The target is a SiaC family regulatory phosphoprotein domain-containing protein from unclassified Bacteroidota.

Target sequence: MNTLRIESTEISPKIVYDANKYHFEIIGESRPENVREFYDPVIEWMDNFINEINIEKELNFDFKLEYFNSSSAKYILDILYKLTEYNAKGLIITINWYYEDGDDDMLEAGQEMSRMVSFKFNYVIILD

Starting binder sequence: NRTPNGLTIEEARRAKQERFYLDQKEFLANLIAEYEAELRELAREGGLGSEEAQRLYREYQERLKKAKEWTERLEAFYAARQ

Predicted starting complex, target first:
């Protein structure tokens, strides 16, 4: 499959799903005006990818979210459930949840998401 | 030092924190409503004793607890205002 690339805007994150390197990332703020229009292509790409998973590879997914609103949170949860579906097919997955130093609220949001999907995350502090 | 919107850095951080608390509360409220609807459907079908119903009820209770915690954080956030 081709890499999914979506450039960031002031209100929507950058998304890069590199299907060759098995490295996926979401970066920035997520408060798009039309959350369905933004995320539906992302979910559709992930639905198609399930048919091409190479279980000899290991997927790394970096969540570098500076902020996300409630409607984005629902889609982020949906993305995480898709990752558990990949894992159920045998793919080894590492989820890296990034948070800025001092942003305990973002750290806890990741911990809550992890409990919701019953999947362990790595928590990576951003210093600067 | 100021953000592009003319707020101080502290004012901007506080506004973002408030917005994030409100969003987390809303997100959880929506999930809770989904659990309640599913549990009501199971009750209509006579399935409340099933393993699925027990799992859903435990998850539902966890979401209620978290929603209360976020509500308390928001209340504490407002109580800290001068």
């Amino acid at each position: 499959m081709n890499t999914l690339r979506i450039e960031s805007t002031e209100i929507s994150p950058k998304i890069v799903y590199d299907a060759n390197k098995y490295h996926f990332e979401i970066i920035g703020e997520s408060r798009p005006e039309n959350v369905r229009e933004f995320y539906d292509p992302v979910i559709e790409w992930m639905d198609n990818f399930i048919n091409e998973i190479n279980i000899e590879k290991e997927l790394n997914f970096d969540f570098k979210l500076e902020y996300f609103n409630s409607s984005s949170a629902k889609y982020i949860l949906d993305i995480l459930y898709k990752l558990t579906e990949y894992n159920a097919k045998g793919l080894i997955i590492t989820i890296n949840w990034y948070y800025e130093d001092g942003d305990d609220d973002m750290l806890e949001a990741g911990q809550e998401m992890s409990r919701m999907v019953s999947f362990k995350f790595n928590y990576v502090i951003i210093l600067d | 030092n100021r953000t592009p919107n003319g707020l101080t850095i502290e004012e901007a951080r506080r506004a973002k924190q408030e917005r994030f608390y409100l969003d987390q509360k809303e997100f959880l409220a929506n999930l809770i409503a989904e659990y309640e609807a599913e549990l009501r459907e199971l009750a209509r079908e006579g399935g409340l004793g099933s393993e699925e119903a027990q799992r859903l009820y435990r998850e539902y209770q966890e979401r209620l607890k978290k929603a209360k915690e976020w509500t308390e954080r928001l209340e504490a956030f407002y109580a800290a205002r001068q």

All structures and binding changes here are computed predictions, not measurements.

In the binder's first helix, L28 grazes target M116 and E38 has no steady target contact. Does L28N+E38R do anything to predicted binding? Yes, it strengthens it, and this variant becomes the baseline. Neither new residue holds a steady contact, while binder Y21 loses its hydrogen bond to target D105 and binder L31 leaves target M116. The contacts do not explain the gain.

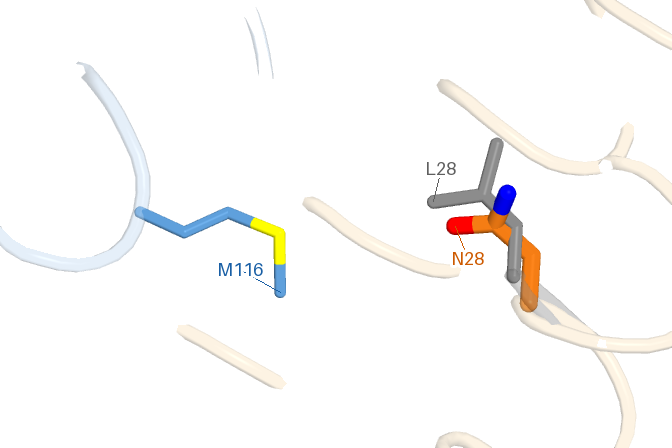
L28N near target M116, with the old side chain gray, the new one orange and target residues blue. Only one of the repeated predictions is pictured each time, with dashes for its possible hydrogen bonds; some don't hold up in repeat predictions, and the text doesn't count them.

Binder K66, in the second helix, forms a salt bridge with target E112 but lies near the positive target R115. Would the K66L variant be expected to outcompete the baseline? No, plausibly it would lose. Leucine rests against target E112, which gains a salt bridge with binder R73, and binder Y21 regains its hydrogen bond. In this pose, these probably fail to repay the loss of lysine's charge pairing.

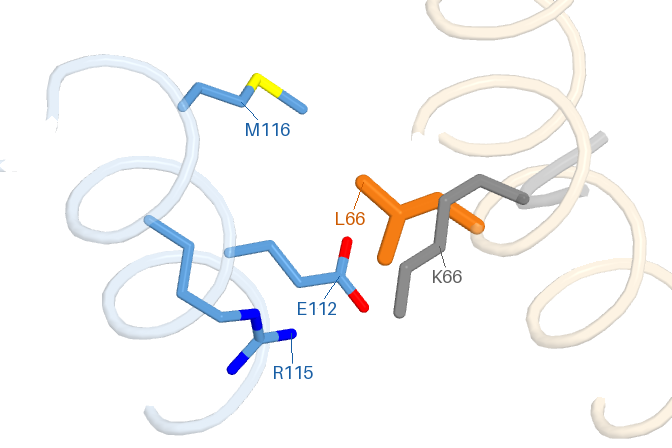
K66L with target E112, R115 and M116.

Along the first helix, R19 lies against target Y67, D23 hydrogen-bonds to that tyrosine, F27 nestles among target S70, A73, K74, M113 and M116, and E34 pairs with target K74. Is predicted binding lower or higher after R19V+D23F+F27Y+E34R? Much lower, with no reliable placement of the binder. Losing aspartate's hydrogen bond and setting arginine opposite a lysine could both hurt, but no single substitution can be blamed.

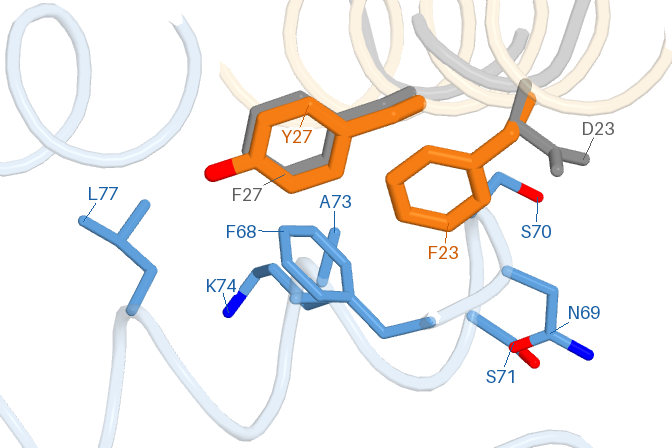
F27Y and D23F overlaid on the earlier pose, beside target F68 to S71, A73, K74 and L77.

Binder F20 sits against target D105 and A109, while E59, in the second helix, has no steady partner. Does F20I+E59Q change predicted binding at all? Yes, it weakens it greatly, and the binding mode becomes uncertain. Branched isoleucine may be a poor stand-in for a flat ring, though E59Q could contribute too.

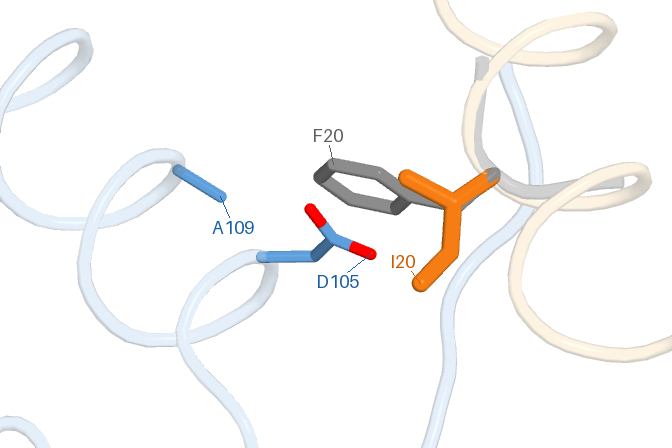
F20I overlaid on the earlier pose, with target D105 and A109.

Binder E26 hydrogen-bonds to target S70, K66 and R73 form salt bridges with target E112 and E108 respectively, and E59 is unengaged. Would E26V+E59Q+K66Q+R73E be predicted to beat the baseline? No, plausibly it would lose by a wide margin, as no convincing complex emerges. Removing the hydrogen bond and both positive charges facing those glutamates may leave too little to hold this pose.

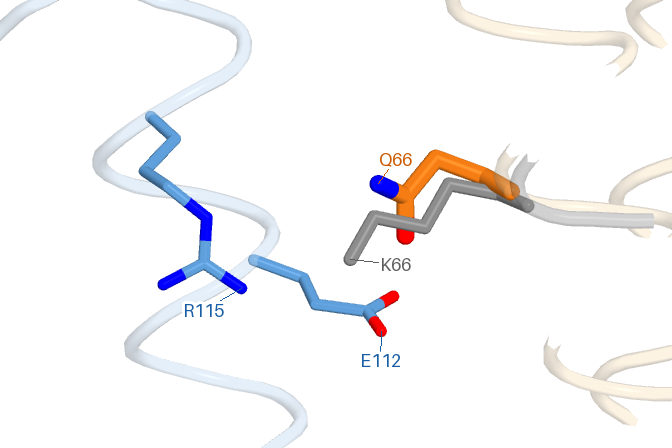
K66Q overlaid on the earlier pose, with target E112 and R115.

The binder's F20 ring meets target D105 and A109, and its F27 ring reaches from target S70, A73 and K74 across to M113 and M116. Is modelled binding lower or higher after F20Y+F27T? Far lower, and the binder has no dependable position. Threonine probably fills too little of the ring's space, and tyrosine's hydroxyl may be costly to bury, but the two effects cannot be separated.

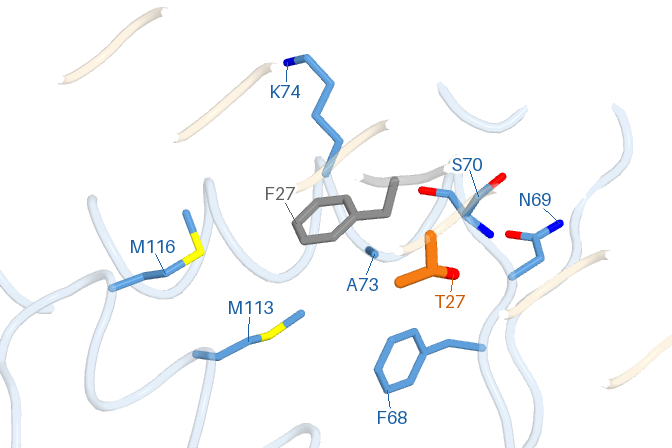
F27T among target F68, N69, S70, A73, K74, M113 and M116.

Binder W70, in the second helix, only brushes target E108 in the baseline. Does W70M do anything to predicted binding? Yes, it strengthens it, giving a new baseline. Methionine makes the same faint contact, while binder F20 stops packing on target A109 and binder D23 on target S70. A flexible side chain may fit this pose more easily, but the contacts offer no clear explanation.

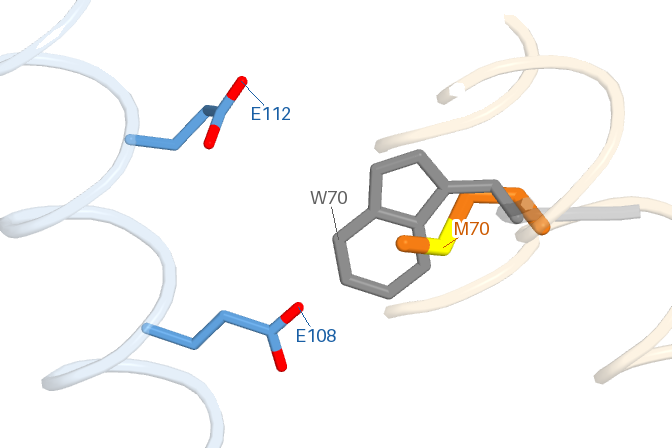
W70M with target E108 and E112.

Binder K66 now pairs with target E108, and Y78, further along the second helix, has no steady contact. Would K66L+Y78N be expected to outcompete the baseline? Plausibly not; they look evenly matched, so the baseline stays. The binder adopts a different pose, with L66 against target S118. That rearrangement may offset the lost salt bridge.

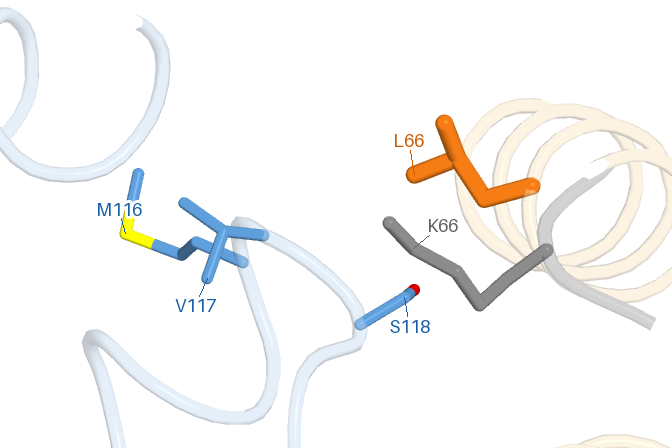
K66L with the old binder overlaid on the new pose, beside target M116, V117 and S118.

Binder N5 lies in a loop with no steady target contact, and E59 now forms a salt bridge with target R115. Is predicted binding lower or higher after N5D+E59Q? Lower. Neither new residue engages the target, and the pose shifts. Neutral glutamine cannot keep the salt bridge, which is the likelier cause, although N5D is not tested alone.

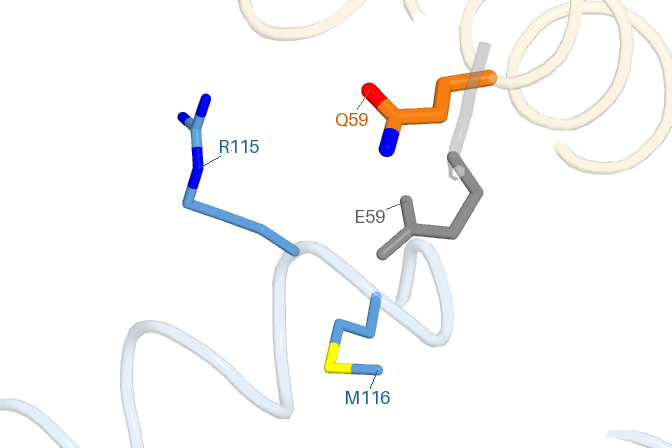
E59Q near target R115 and M116.

Binder D23 hydrogen-bonds to target Y67 and touches target N69. Binder E34 and E59 pair with target K74 and R115 respectively, while binder E69 sits near the like-charged target E108. Does D23E+E34V+E59R+E69K affect predicted binding? Yes, it weakens it sharply, leaving the pose unresolved. Giving up both salt bridges and lengthening the side chain at 23 probably outweighs any relief of repulsion at 69.

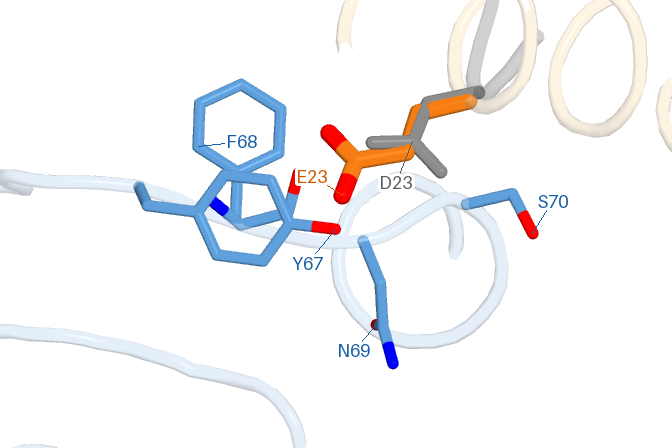
D23E overlaid on the earlier pose, with target Y67, F68, N69 and S70.

Binder K66 and R73 both form salt bridges with target E108, while N28 and Y78 have no steady contacts. Would N28L+K66L+R73D+Y78N be predicted to outcompete the baseline? Yes, plausibly it would, and it becomes the baseline.

The pose shifts: L66 lies against target R115 and M116, D73 pairs with target R115, and the restored L28 grazes target E112 and M116. N78 stays unengaged. Binder F20 gains packing with target Y67, F68 and M106, although binder K16, E26 and R63 lose polar contacts. Better hydrophobic burial may explain the gain. Since K66L+Y78N was neutral on the same baseline, adding N28L, R73D or both appears to make the difference.

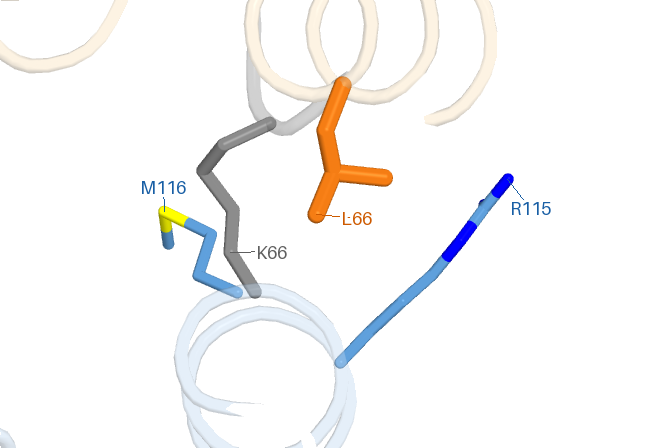
K66L with the old binder overlaid on the new pose, beside target R115 and M116.

Binder R63, in the second helix, now leans on target Y81. Is computed binding lower or higher after R63F? Lower. The ring settles on target M116 instead, and binder M70 loses its packing with target E112 and M116. Binder D73 gives up target R115 to binder E62 and ends up near the negative target E108. The new hydrophobic contact seems to displace more useful ones.

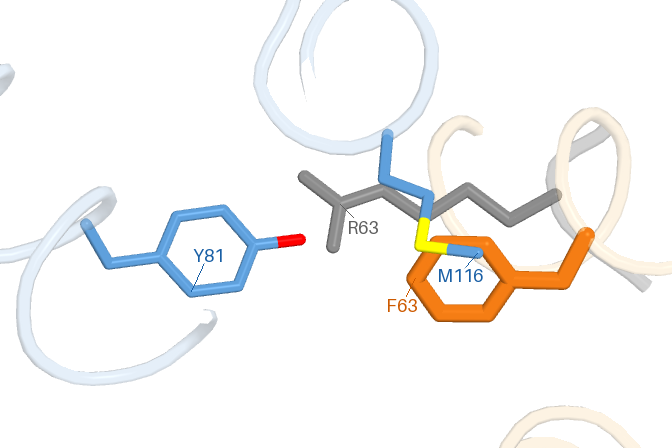
R63F with the old binder overlaid on the new pose, beside target Y81 and M116.

Binder L31 packs against target K74 and L77, and binder L74 just reaches target E112. Does L31S+L74I do anything to predicted binding? Yes, it weakens it. Neither replacement keeps a steady contact, and binder M70 again leaves target E112 and M116. New polar contacts from binder E26, E62 and R63 do not make up for this. Serine is probably too small and polar to cover the patch under L31, though L74I may share the cost.

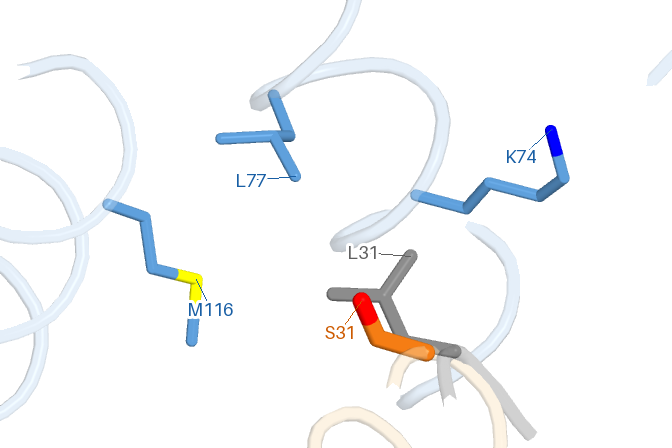
L31S near target K74, L77 and M116.

Binder F20 now fits among target Y67, F68, D105, M106 and A109. Would the F20Q variant be expected to outcompete the baseline? No, plausibly it would lose. The binder takes a different pose, in which glutamine hydrogen-bonds to target T94. This lone substitution suggests that the ring anchors the binder in a largely hydrophobic pocket that an amide suits poorly.

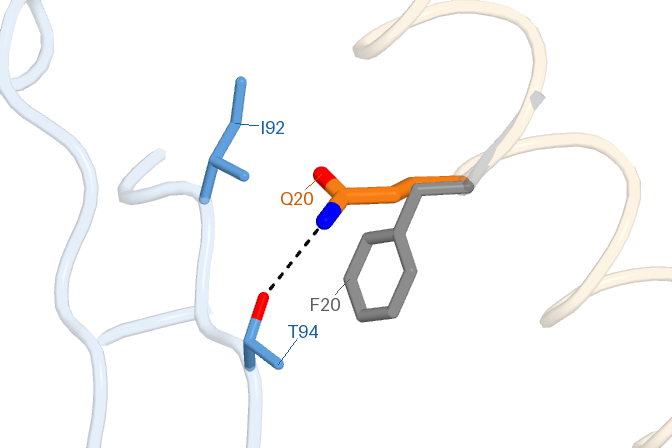
F20Q with the old binder overlaid on the new pose, beside target I92 and T94.

Binder E69 now forms a salt bridge with target R115, and M70 lies against target E112, R115 and M116. Is predicted binding lower or higher after E69Q+M70W? Higher, and both substitutions are carried forward.

Q69 has no steady contact, but W70 covers target E112, M113 and M116. Binder Y35 reaches target M116, and binder R19 and F27 gain backbone hydrogen bonds with target Y67 and S70 respectively. Meanwhile, binder Q24 leaves target F68 and binder F27 leaves target L77. Tryptophan made little contact when it was replaced earlier, so its value probably depends on the shifted pose offering it a broad surface. The share due to E69Q is unknown.

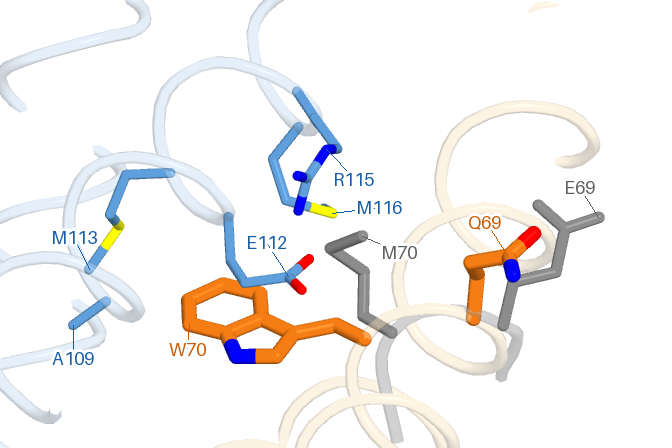
M70W and E69Q with target A109, E112, M113, R115 and M116.

Binder R19 lies along target Y67 with a backbone hydrogen bond, F20 fills the neighbouring pocket, E26 touches target S70 and R63 rests on target Y81. Does R19N+F20M+E26R+R63Q alter predicted binding? Yes, it weakens it severely, and no trustworthy pose remains. Losing the F20 ring fits the earlier results at that position, but the other substitutions may matter as well.

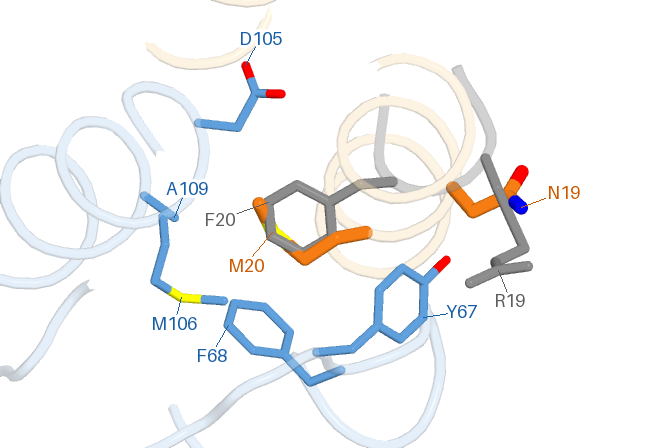
F20M and R19N overlaid on the earlier pose, with target Y67, F68, D105, M106 and A109.

Binder F27 packs against target S70, A73 and K74, with L31 next to it on target K74 and L77. Would F27Q+L31Y be predicted to beat the baseline? No, plausibly it would lose heavily, with the binder's placement left uncertain. Glutamine removes a nonpolar ring and tyrosine may crowd leucine's space, so either could spoil the fit.

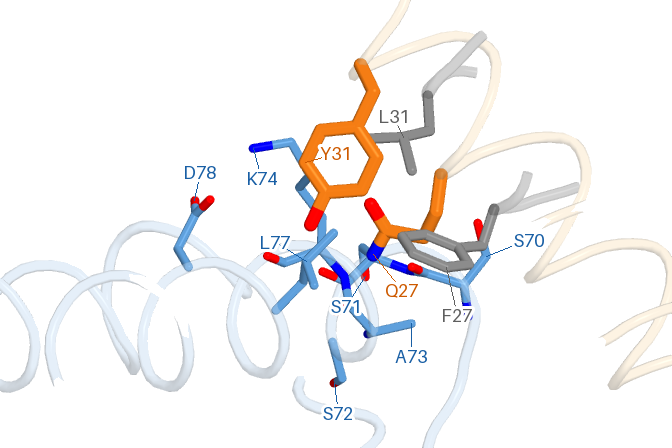
F27Q and L31Y overlaid on the earlier pose, beside target S70 to K74, L77 and D78.

Binder D23 hydrogen-bonds to target Y67 and touches target N69 and S70, while binder E26 also meets target S70. Is modelled binding lower or higher after D23N+E26D? Much lower, with no well-defined complex. Both substitutions look conservative, yet one removes a charge and the other shortens a side chain. This suggests that the target's loop and the start of its adjoining helix need closely matched polar partners.

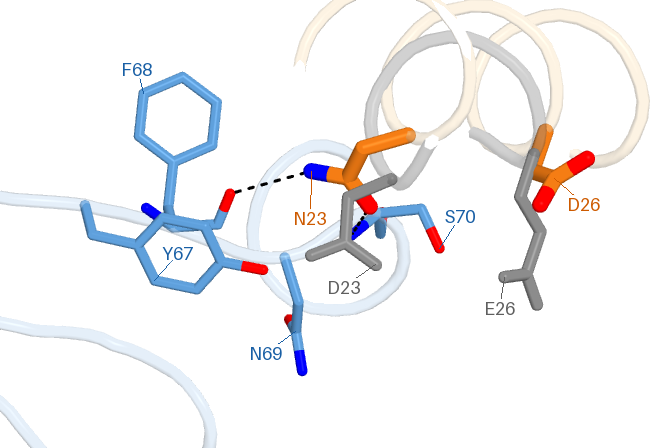
D23N and E26D with target Y67, F68, N69 and S70.

The best design overall is the baseline reached with E69Q+M70W, which is predicted to bind far better than the start. With positions 28 and 70 back to their original residues, it differs by E38R+K66L+E69Q+R73D+Y78N.

Final binder sequence: NRTPNGLTIEEARRAKQERFYLDQKEFLANLIAEYEARLRELAREGGLGSEEAQRLYREYQERLKLAKQWTEDLEAFNAARQ

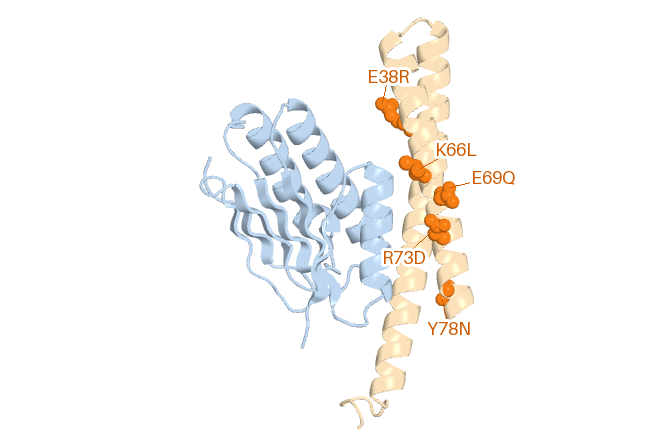
The final complex, with the target pale blue, the binder pale orange and side chains that differ from the start as orange spheres.

The predictions favor a first helix anchored by phenylalanine at 20, among target Y67, F68, D105, M106 and A109, and at 27, against target S70, A73 and K74. Leucine at 31 extends this nonpolar face to target L77. Around it, they favor long side chains at 16 and 19 along target Y67, aspartate at 23 to hydrogen-bond with that tyrosine, glutamate at 26 by target S70, and glutamate at 34 opposite target K74. Of these positions, only 20 is tested alone.

On the second helix, the preference depends on the pose. In the final one, binder L66, A67 and W70 join Y35 from the first helix to cover target M116. Binder R63 rests on target Y81, binder F77 lies against target D104, D105 and E108, and binder R81 pairs with target D105. Binder D73 ends up near the like-charged target E112, so its charge is not clearly an asset.

The predictions argue against replacing either anchoring phenylalanine, changing the acidic residues at 23, 26 and 34, putting a small polar residue at 31, or putting phenylalanine at 63. They favor trading the second helix's salt bridges for hydrophobic packing only when the accompanying substitutions let the binder settle over target M116 with F20 well seated.